Side-chain replacements in a minibinder against a bacterial amidohydrolase family protein

The target was a bacterial protein of the amidohydrolase family, possibly a single domain of it.

Target sequence: MIDFHAHMGRLYREGYPEKHYLTAAQLVDRMNRDGVDISVLLPLESPEGSWGWLLTEECVAARDEFPDRLIAFMCIDPRYPRVEELFDVCVEKYGCKGFGEHVPGMAFDDPRCKVIYRKCHEYGMPIDVEIGGVCTDEPGLPRLEACLKEFPNCIFVGHGPGFWANISAEDVNMYGYPDEPVVPGGALDRLMAEYDNLYADLSAGSGWNAISRDPEFFDGFIERNWQRLMYGSDIMFASHEIPQVEWMHELQVAPEVHYAIAQGNARRLLKLDEQ

Its site consisted largely of loops, bordered by helices, and mixed aromatic side chains with charged ones. The starting design was a helical minibinder of 94 residues.

Starting sequence: MAKRIIELLDRVEERIEEANDNPEDFTRLDLINALVEELEEATDEEEKELLIFQIIRQTAVVDDREELFEKLLALVDDEDSVEQARELYRSLIE

Computed backbone of the complex, before any changes:
């Protein structure tokens, strides 16, 4: 399968009791145990997302070490004055296949963020976004929706508590992990039905919350939206417990659906089968 | 270029390790100080630009940010780079 949301390198965050360094070799070893063929490496270059070393160049170097196993994304803080020039370098020189993880401390539709979405639109690239608490939106995701309309060739991949809380029409707590049953008619079903350029990765505690808070509802969510869903881990260290691994291997769905979530959707977005 | 950037990151990490008896206990301030020390010795313009950006990025969210930011500015001779650094710093803290 393809992991659409992985980290490696010197990832430091305040509040962690220990600091972690996940090498490319350690990540590939973990991928072998989990049945992951390819991982997408997401830098974290906005200060709100990480204060460590997870730079685009570190992900690029890891991809160069394991070119058949790793894909590098770029990440550029929207406040960087030469965002457009650096974006082009990351695509043309580094071979970055997308943008992420996008988590700057500003409104999701800030004009500086829109520069990045326009660049992704021009290249036809995916951008992995954490929406809600840090890169802000409101219940119902109106800022995301406006960007989906404005940038139809930018492929937005939703991630995080703010994104997944919108699976429900009610009790949309974008700053936590809701435990109430899902109320049908939430924004995610509507937005995925209306916009061809909205996808999601199933990574992290927030993805697991969406999967596990109302399993019967999530079975229906898969049935409606499986062409937009991708496996992801949000792995940060070698011993990280990722319940999505076993869940994905045990998922009882049609083979076409399983293939799409496990790798097919990611292959299409990353253009892996093109020459 | 990616190899050159990794070598730079390795040198910065070595500075942190030399300053700490236990690498698992180092802080964002240790990272910032190591970046500043590396900038003081840097001769390559691309390395300087990366270091300046990383120092600003990290400085904006710490308690000592004004002192560390002024230390950074003392190392930068180019007026356009100083102006860009001040603008970026303001947008990160505002």
């Amino acid at each position: 399968m393809i992991d659409f949301h992985a980290h490696m390198g010197r990832l430091y965050r305040e509040g962690y009791p220990e600091k972690h360094y996940l090498t490319a070799a350690q990540l590939v070893d973990r991928m072998n145990r989990d049945g992951v063929d390819i991982s997408v490496l997401l830098p974290l270059e906005s200060p709100e997302g990480s204060w460590g070393w997870l730079l685009t160049e570190e992900c690029v170097a890891a991809r160069d070490e394991f070119p058949d196993r790793l894909i590098a994304f770029m990440c550029i803080d929207p406040r960087y004055p030469r965002v457009e020039e650096l974006f082009d370098v990351c695509v043309e020189k580094y071979g970055c296949k997308g943008f992420g993880e996008h988590v700057p401390g500003m409104a999701f539709d800030d004009p500086r963020c829109k520069v990045i979405y326009r660049k992704c639109h021009e290249y036809g690239m995916p951008i992995d976004v954490e929406i809600g608490g840090v890169c802000t939106d409101e219940p119902g995701l109106p800022r995301l929706e406006a960007c989906l309309k404005e940038f139809p060739n930018c492929i937005f991949v939703g991630h995080g508590p703010g994104f997944w809380a919108n699976i429900s029409a009610e009790d949309v707590n974008m700053y936590g992990y809701p435990d109430e049953p899902v109320v049908p008619g939430g924004a995610l079903d509507r937005l995925m039905a209306e916009y061809d350029n909205l996808y999601a990765d199933l990574s992290a505690g927030s993805g697991w919350n969406a999967i596990s808070r109302d399993p019967e509802f999530f079975d229906g969510f898969i049935e409606r939206n499986w062409q937009r869903l991708m496996y992801g881990s949000d792995i940060m260290f070698a011993s990280h417990e990722i319940p999505q691994v076993e869940w994905m291997h045990e998922l009882q769905v049609a083979p076409e659906v399983h293939y799409a979530i496990a790798q097919g959707n990611a292959r299409r977005l990353l253009k892996l089968d093109e020459q | 270029m990616a190899k050159r950037i990794i070598e730079l990151l390795d040198r910065v990490e070595e500075r942190i390790e030399e300053a700490n008896d236990n690498p698992e206990d180092f802080t964002r301030l240790d990272l910032i100080n190591a970046l500043v020390e590396e900038l003081e010795e840097a001769t390559d313009e691309e390395e300087k630009e990366l270091l300046i950006f990383q120092i600003i990025r990290q400085t904006a969210v710490v308690d000592d940010r004004e002192e560390l930011f002024e230390k950074l500015l003392a190392l930068v001779d180019d007026e356009d780079s100083v102006e860009q650094a001040r603008e970026l710093y303001r947008s990160l803290i505002e």

Every structure and binding outcome described here was computed, not measured. Each variant was made from the working design, the best so far, and compared with it. All replacements were in the binder, and the residues they contacted belonged to the target.

1. R28K shortened a helix 2 arginine that lay against target W51. The resulting complex was predicted to be about as tight as before, and the replacement was not kept. Lysine retained the W51 contact and hydrogen-bonded to the backbone of target P47 and S50, suggesting that either long, positive side chain could serve here.

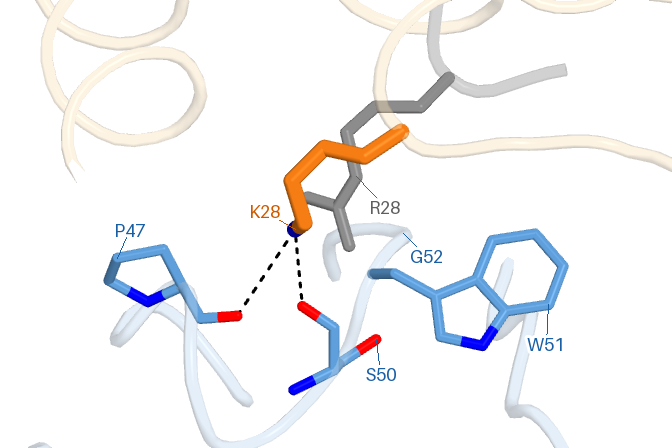
R28K near target P47, S50 and W51, with the old side chain gray, the new one orange and target residues blue. Here and below, any dashes link polar atoms that lie close in one sampled model; the text goes by what most predictions agree on, which may be fewer bonds.

2. L9K placed a charge in helix 1, where leucine had rested on target W53 and L55. The prediction was enhanced binding, and this variant became the working design. Lysine kept both contacts, adding a hydrogen bond to the W53 backbone and a salt bridge with target E58. Its carbon chain probably stood in for leucine while its amine reached polar partners. The pose also shifted, and binder E17 formed a salt bridge with target R10 as binder D10 lost its own.

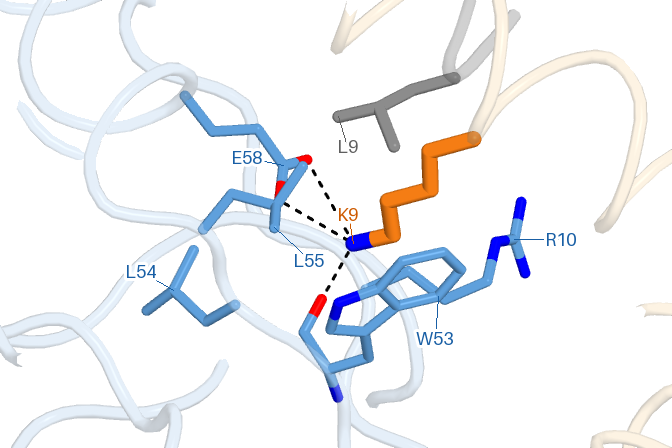
L9K beside target W53, L55 and E58.

3. T27F enlarged a loop threonine that only grazed target W51. Predicted affinity went down, and the variant was discarded. No reliable pose emerged, so the contacts could not explain the loss, although the ring may have been too bulky for this loop.

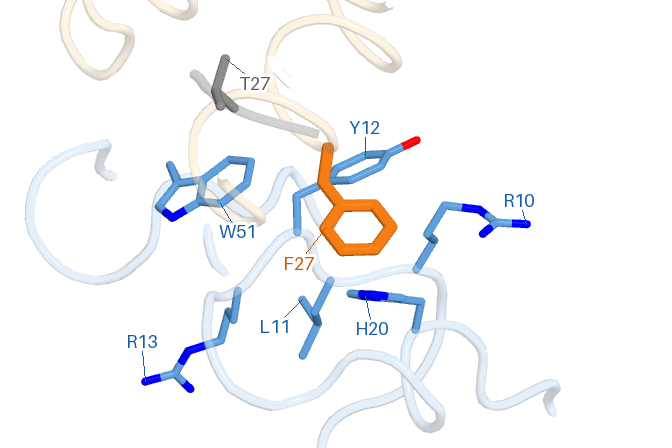
T27F overlaid on the earlier design's pose, near target R10, Y12 and W51.

4. The next variant combined R28M, L88N and E94K. In the working design, R28 lay against target W51 and hydrogen-bonded to the P47 backbone, L88 brushed target R79 and P81, and E94 had no stable partner. Binding was expected to be weaker, and the set was dropped. Methionine still met W51, N88 settled against P81, and K94 remained free. Methionine cannot donate a side-chain hydrogen bond, and the lost link to P47 was a plausible, though not isolated, cause.

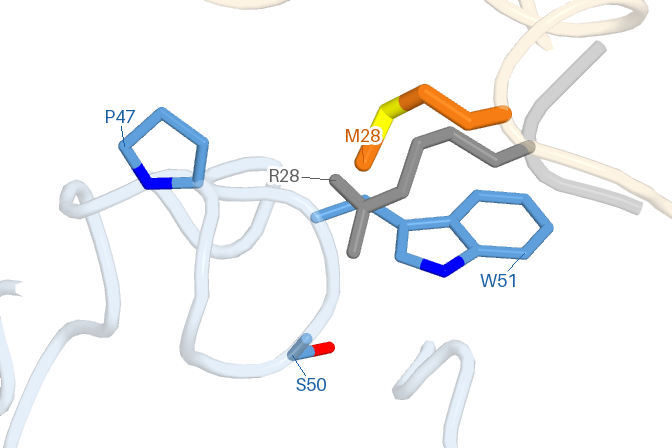
R28M beside target P47, S50 and W51.

5. A2V, F53R and S91R altered an alanine against target E57 and Y94, a phenylalanine against target Y80, and a serine whose backbone hydrogen-bonded to target R112. The complex was likely no different in strength, so the working design stood. In a shifted pose, V2 met target A61, R53 had no lasting contact, and the R91 backbone bonded to target R82. Gains and losses may have cancelled.

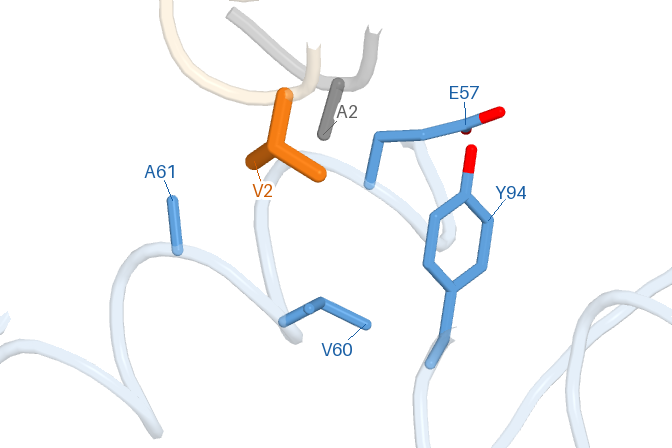
A2V near target E57, A61 and Y94.

6. F53Y added a hydroxyl to the ring against target Y80, and L92F enlarged a helix 5 leucine that touched target R79. The prediction was greatly enhanced binding, and both were carried forward. Tyrosine kept the Y80 contact, while F92 reached target P47 and D77 as well as R79. New hydrogen bonds also joined binder R57 to the target G52 backbone, and binder S91 to target R112. The broader ring at 92 probably covered the surface better, but the two replacements were not tested separately.

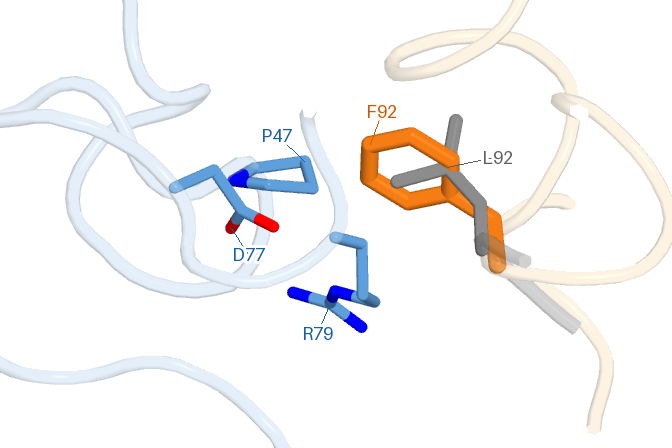
L92F among target P47, D77 and R79.

7. R28L and Y53M replaced the arginine that engaged target P47 and W51 and the tyrosine against target Y80. Predicted affinity fell sharply, and neither was retained. Methionine still reached Y80, but leucine lost both of the arginine's partners and merely skimmed target E14. Binder L31 also parted from W51. A short, nonpolar residue at 28 seemed unable to hold this target loop, though losing the ring at 53 may have contributed.

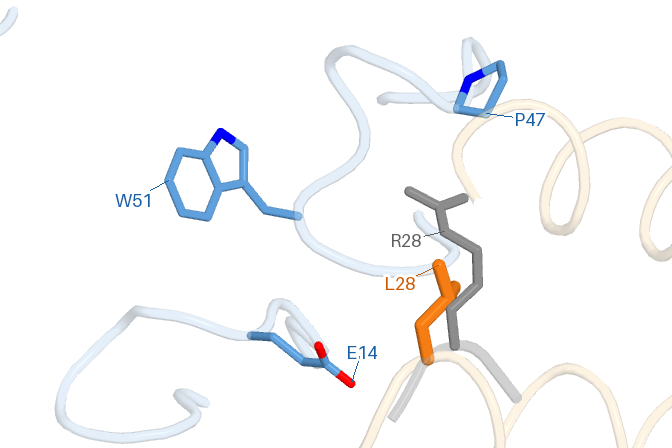
R28L near target E14, P47 and W51.

8. M1F, R28Q and L31W changed a methionine lightly touching target K93 and Y94, the same arginine, and a helix 2 leucine against target W51 and W53. The set was expected to weaken binding and was rejected. F1 remained marginal, and Q28 kept W51 without the bond to P47. W31 extended its contacts to target Y12 and G52, but binder V12 lost target W53 and binder R57 lost its bond to G52. The large indole may have displaced its neighbours.

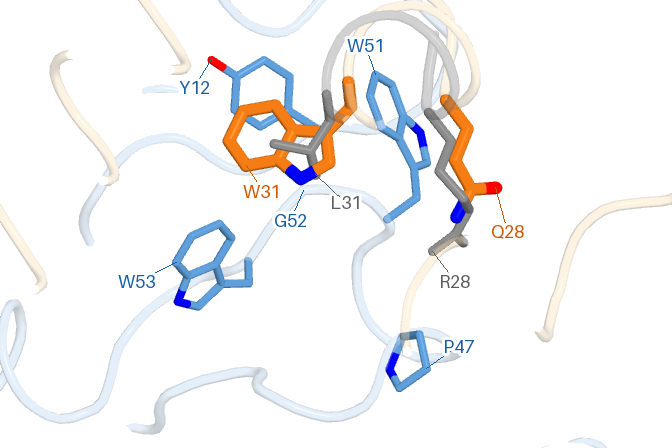
L31W and R28Q among target Y12, P47, W51 and W53.

9. E24Q, Q58M and S91T were introduced together. E24 had grazed target Y16 and P17, Q58 had hydrogen-bonded to the target W51 backbone, and S91 had bonded to target R112 and the R79 backbone. The complex was likely looser, and the working design was unchanged. Q24 rested on P17, M58 lay along target W51, G52 and W53, and T91 kept only its backbone bond to R112. The added packing apparently did not repay the lost hydrogen bonds.

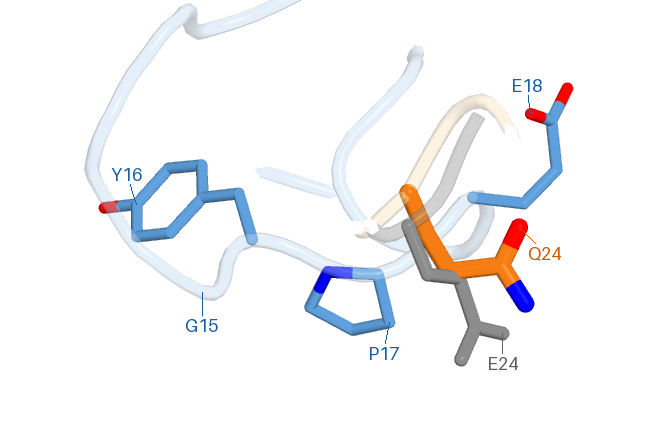
E24Q beside target Y16 and P17.

10. R28K was paired with L31F and F92L, altering the arginine at target P47 and W51, the leucine against target W51 and W53, and the ring spanning target P47, D77 and R79. Binding was predicted to be greatly reduced, and the variant was set aside. K28 kept the P47 bond but lost W51, F31 met both tryptophans, and L92 reached only R79. Since R28K alone had been neutral earlier, the smaller residue at 92 or the larger one at 31 was the likelier cause.

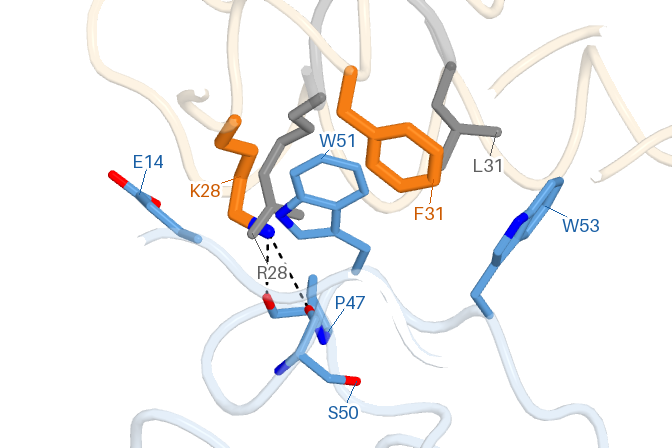
R28K and L31F near target P47, W51 and W53.

11. D25Q, F26H and S91E replaced an aspartate with no regular partner, a loop phenylalanine against target Y12, and the serine bonded to target R79 and R112. Modelled affinity declined, and none was adopted. Q25 stayed free, H26 only brushed Y12 and nearby residues, and E91 lost the serine's hydrogen bonds without forming a salt bridge to either arginine. Weaker ring packing and the lost bonds could each have mattered.

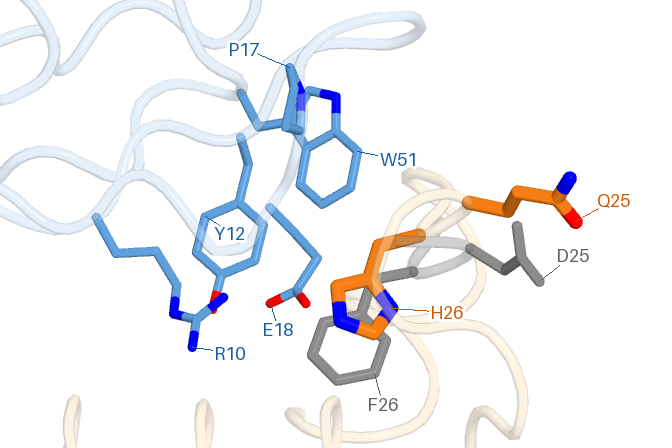
F26H and D25Q near target Y12, P17 and W51.

12. K9L, F26K and T27S removed the lysine engaging target W53, L55 and E58, the ring against target Y12, and the threonine at the edge of target W51. Binding was expected to be much weaker, and the working design remained. The variant could not be placed reliably on the target. Undoing the favorable L9K replacement probably cost something, but the share of the loop changes was unknown.

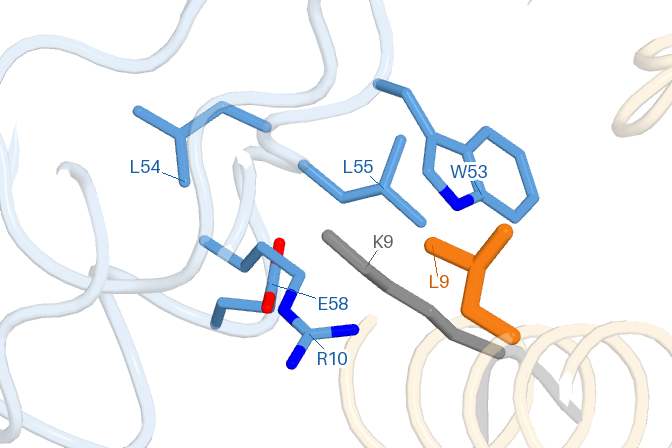
K9L overlaid on the earlier design's pose, near target W53, L55 and E58.

13. E13K, F26N and L31F changed a glutamate and a phenylalanine that both lay against target Y12, and the leucine against target W51 and W53. The complex was likely far looser, and the variant was abandoned. Again there was no dependable pose to interpret. Lysine at 13 may have been repelled by nearby target R10, while asparagine offered Y12 no ring.

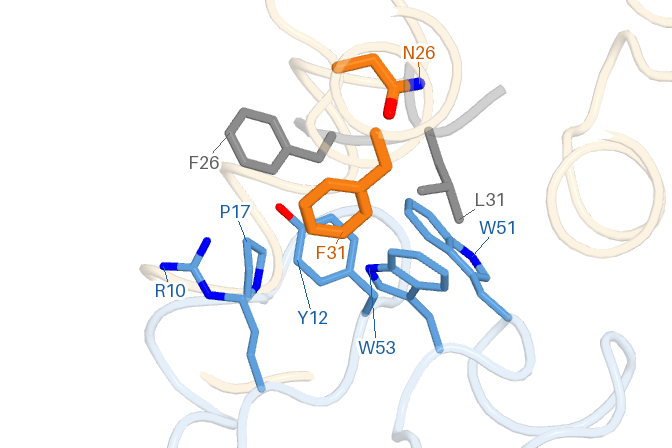
L31F and F26N overlaid on the earlier design's pose, near target Y12, W51 and W53.

14. E45P, L50F and Q54H all fell in binder helix 3, where E45 and L50 had no persistent target contact and Q54 touched target W53. The prediction was stronger binding, and all three entered the working design. P45 stayed clear of the target, H54 kept the W53 contact, and F50 reached target W53 and L55. Binder E13 also gained a hydrogen bond to W53, and binder R57 a salt bridge with target E45. Fuller enclosure of the tryptophan was a reasonable explanation, though no single replacement could be credited.

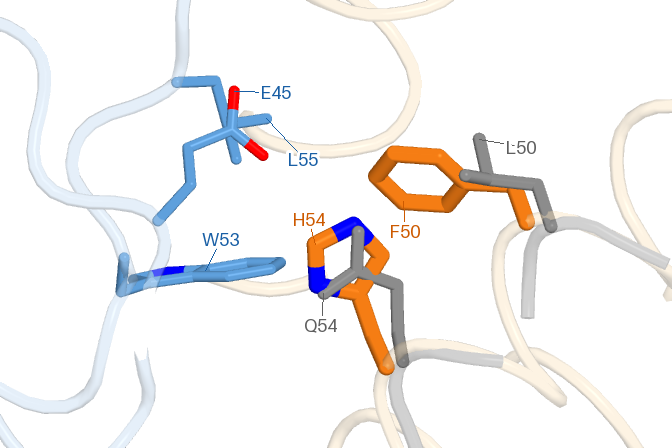
Q54H and L50F beside target E45, W53 and L55.

15. I16V trimmed a helix 1 isoleucine in slight contact with target Y12. Predicted affinity dropped, so isoleucine was kept. Valine still skimmed Y12, but binder E13 lost its hydrogen bond to that tyrosine. The larger side chain may have helped to position the pair.

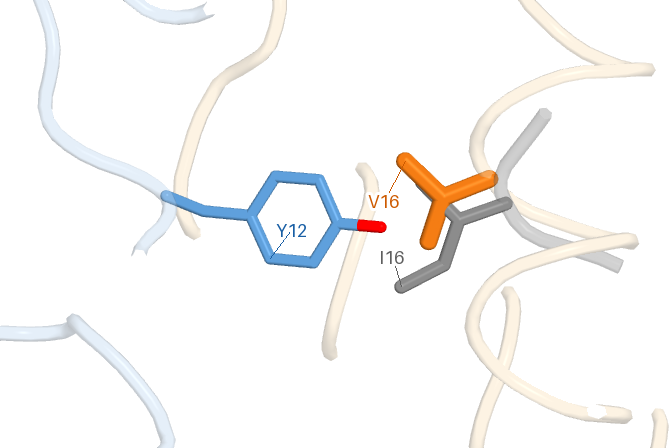
I16V beside target Y12.

16. A2I enlarged the alanine against target E57 and Y94. It was expected to leave binding about the same and was not carried forward. Isoleucine additionally reached target V60, while binder I6 lost target E57 and binder E13 lost its bond to target Y12. Extra bulk at this edge seemed to bring no net benefit.

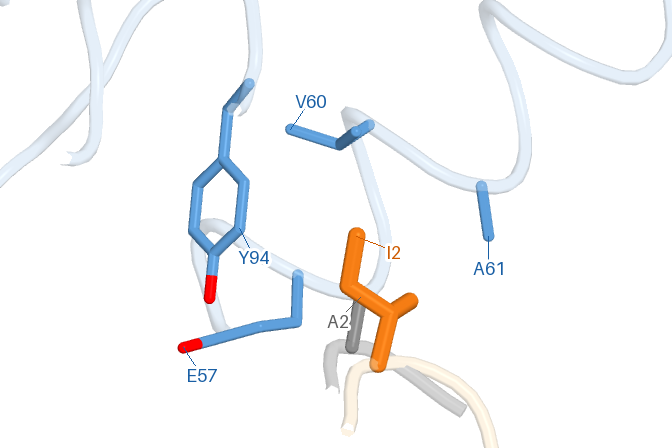
A2I near target E57, V60 and Y94.

The best design overall was variant 14, carrying L9K, E45P, L50F, F53Y, Q54H and L92F. It was predicted to bind far better than the starting design, with a confidently modelled interface.

Final sequence: MAKRIIELKDRVEERIEEANDNPEDFTRLDLINALVEELEEATDPEEKEFLIYHIIRQTAVVDDREELFEKLLALVDDEDSVEQARELYRSFIE

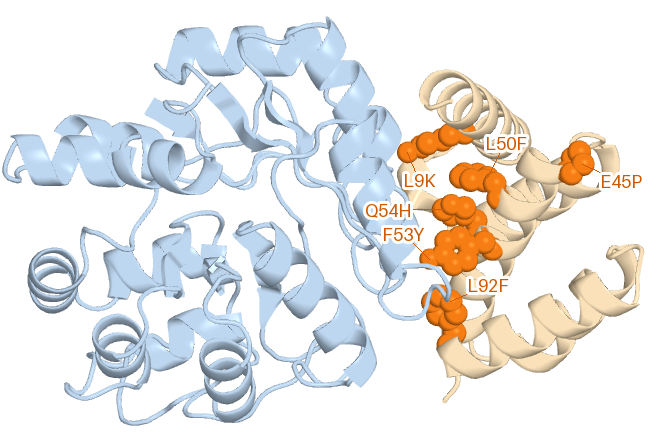
The final complex, with the target pale blue, the binder pale orange and side chains that differ from the start as orange spheres.

The predictions favored a binder that surrounded target W53 with nonpolar and ring side chains, here V12, L31, L35, F50 and H54, and bonded to the exposed backbone of its loop through K9, R28, R57 and Q58. Position 9 suited a lysine able to reach target E58, and position 28 a long, positive hydrogen-bond donor. Aromatic rings were favored at binder 26 against target Y12, at 53 against target Y80, and at 92 across target P47, D77 and R79. Binder E13 and E17 complemented target R10, supported by isoleucine at 16, while serine at 91 bonded to target R79 and R112.

The predictions argued against phenylalanine at binder 27 and valine at 16. On the weaker evidence of combined replacements, they also disfavored uncharged residues at 28, large rings at 31, polar residues at 26, a positive charge at 13, and exchanging the hydrogen bonds at 58 and 91 for packing alone.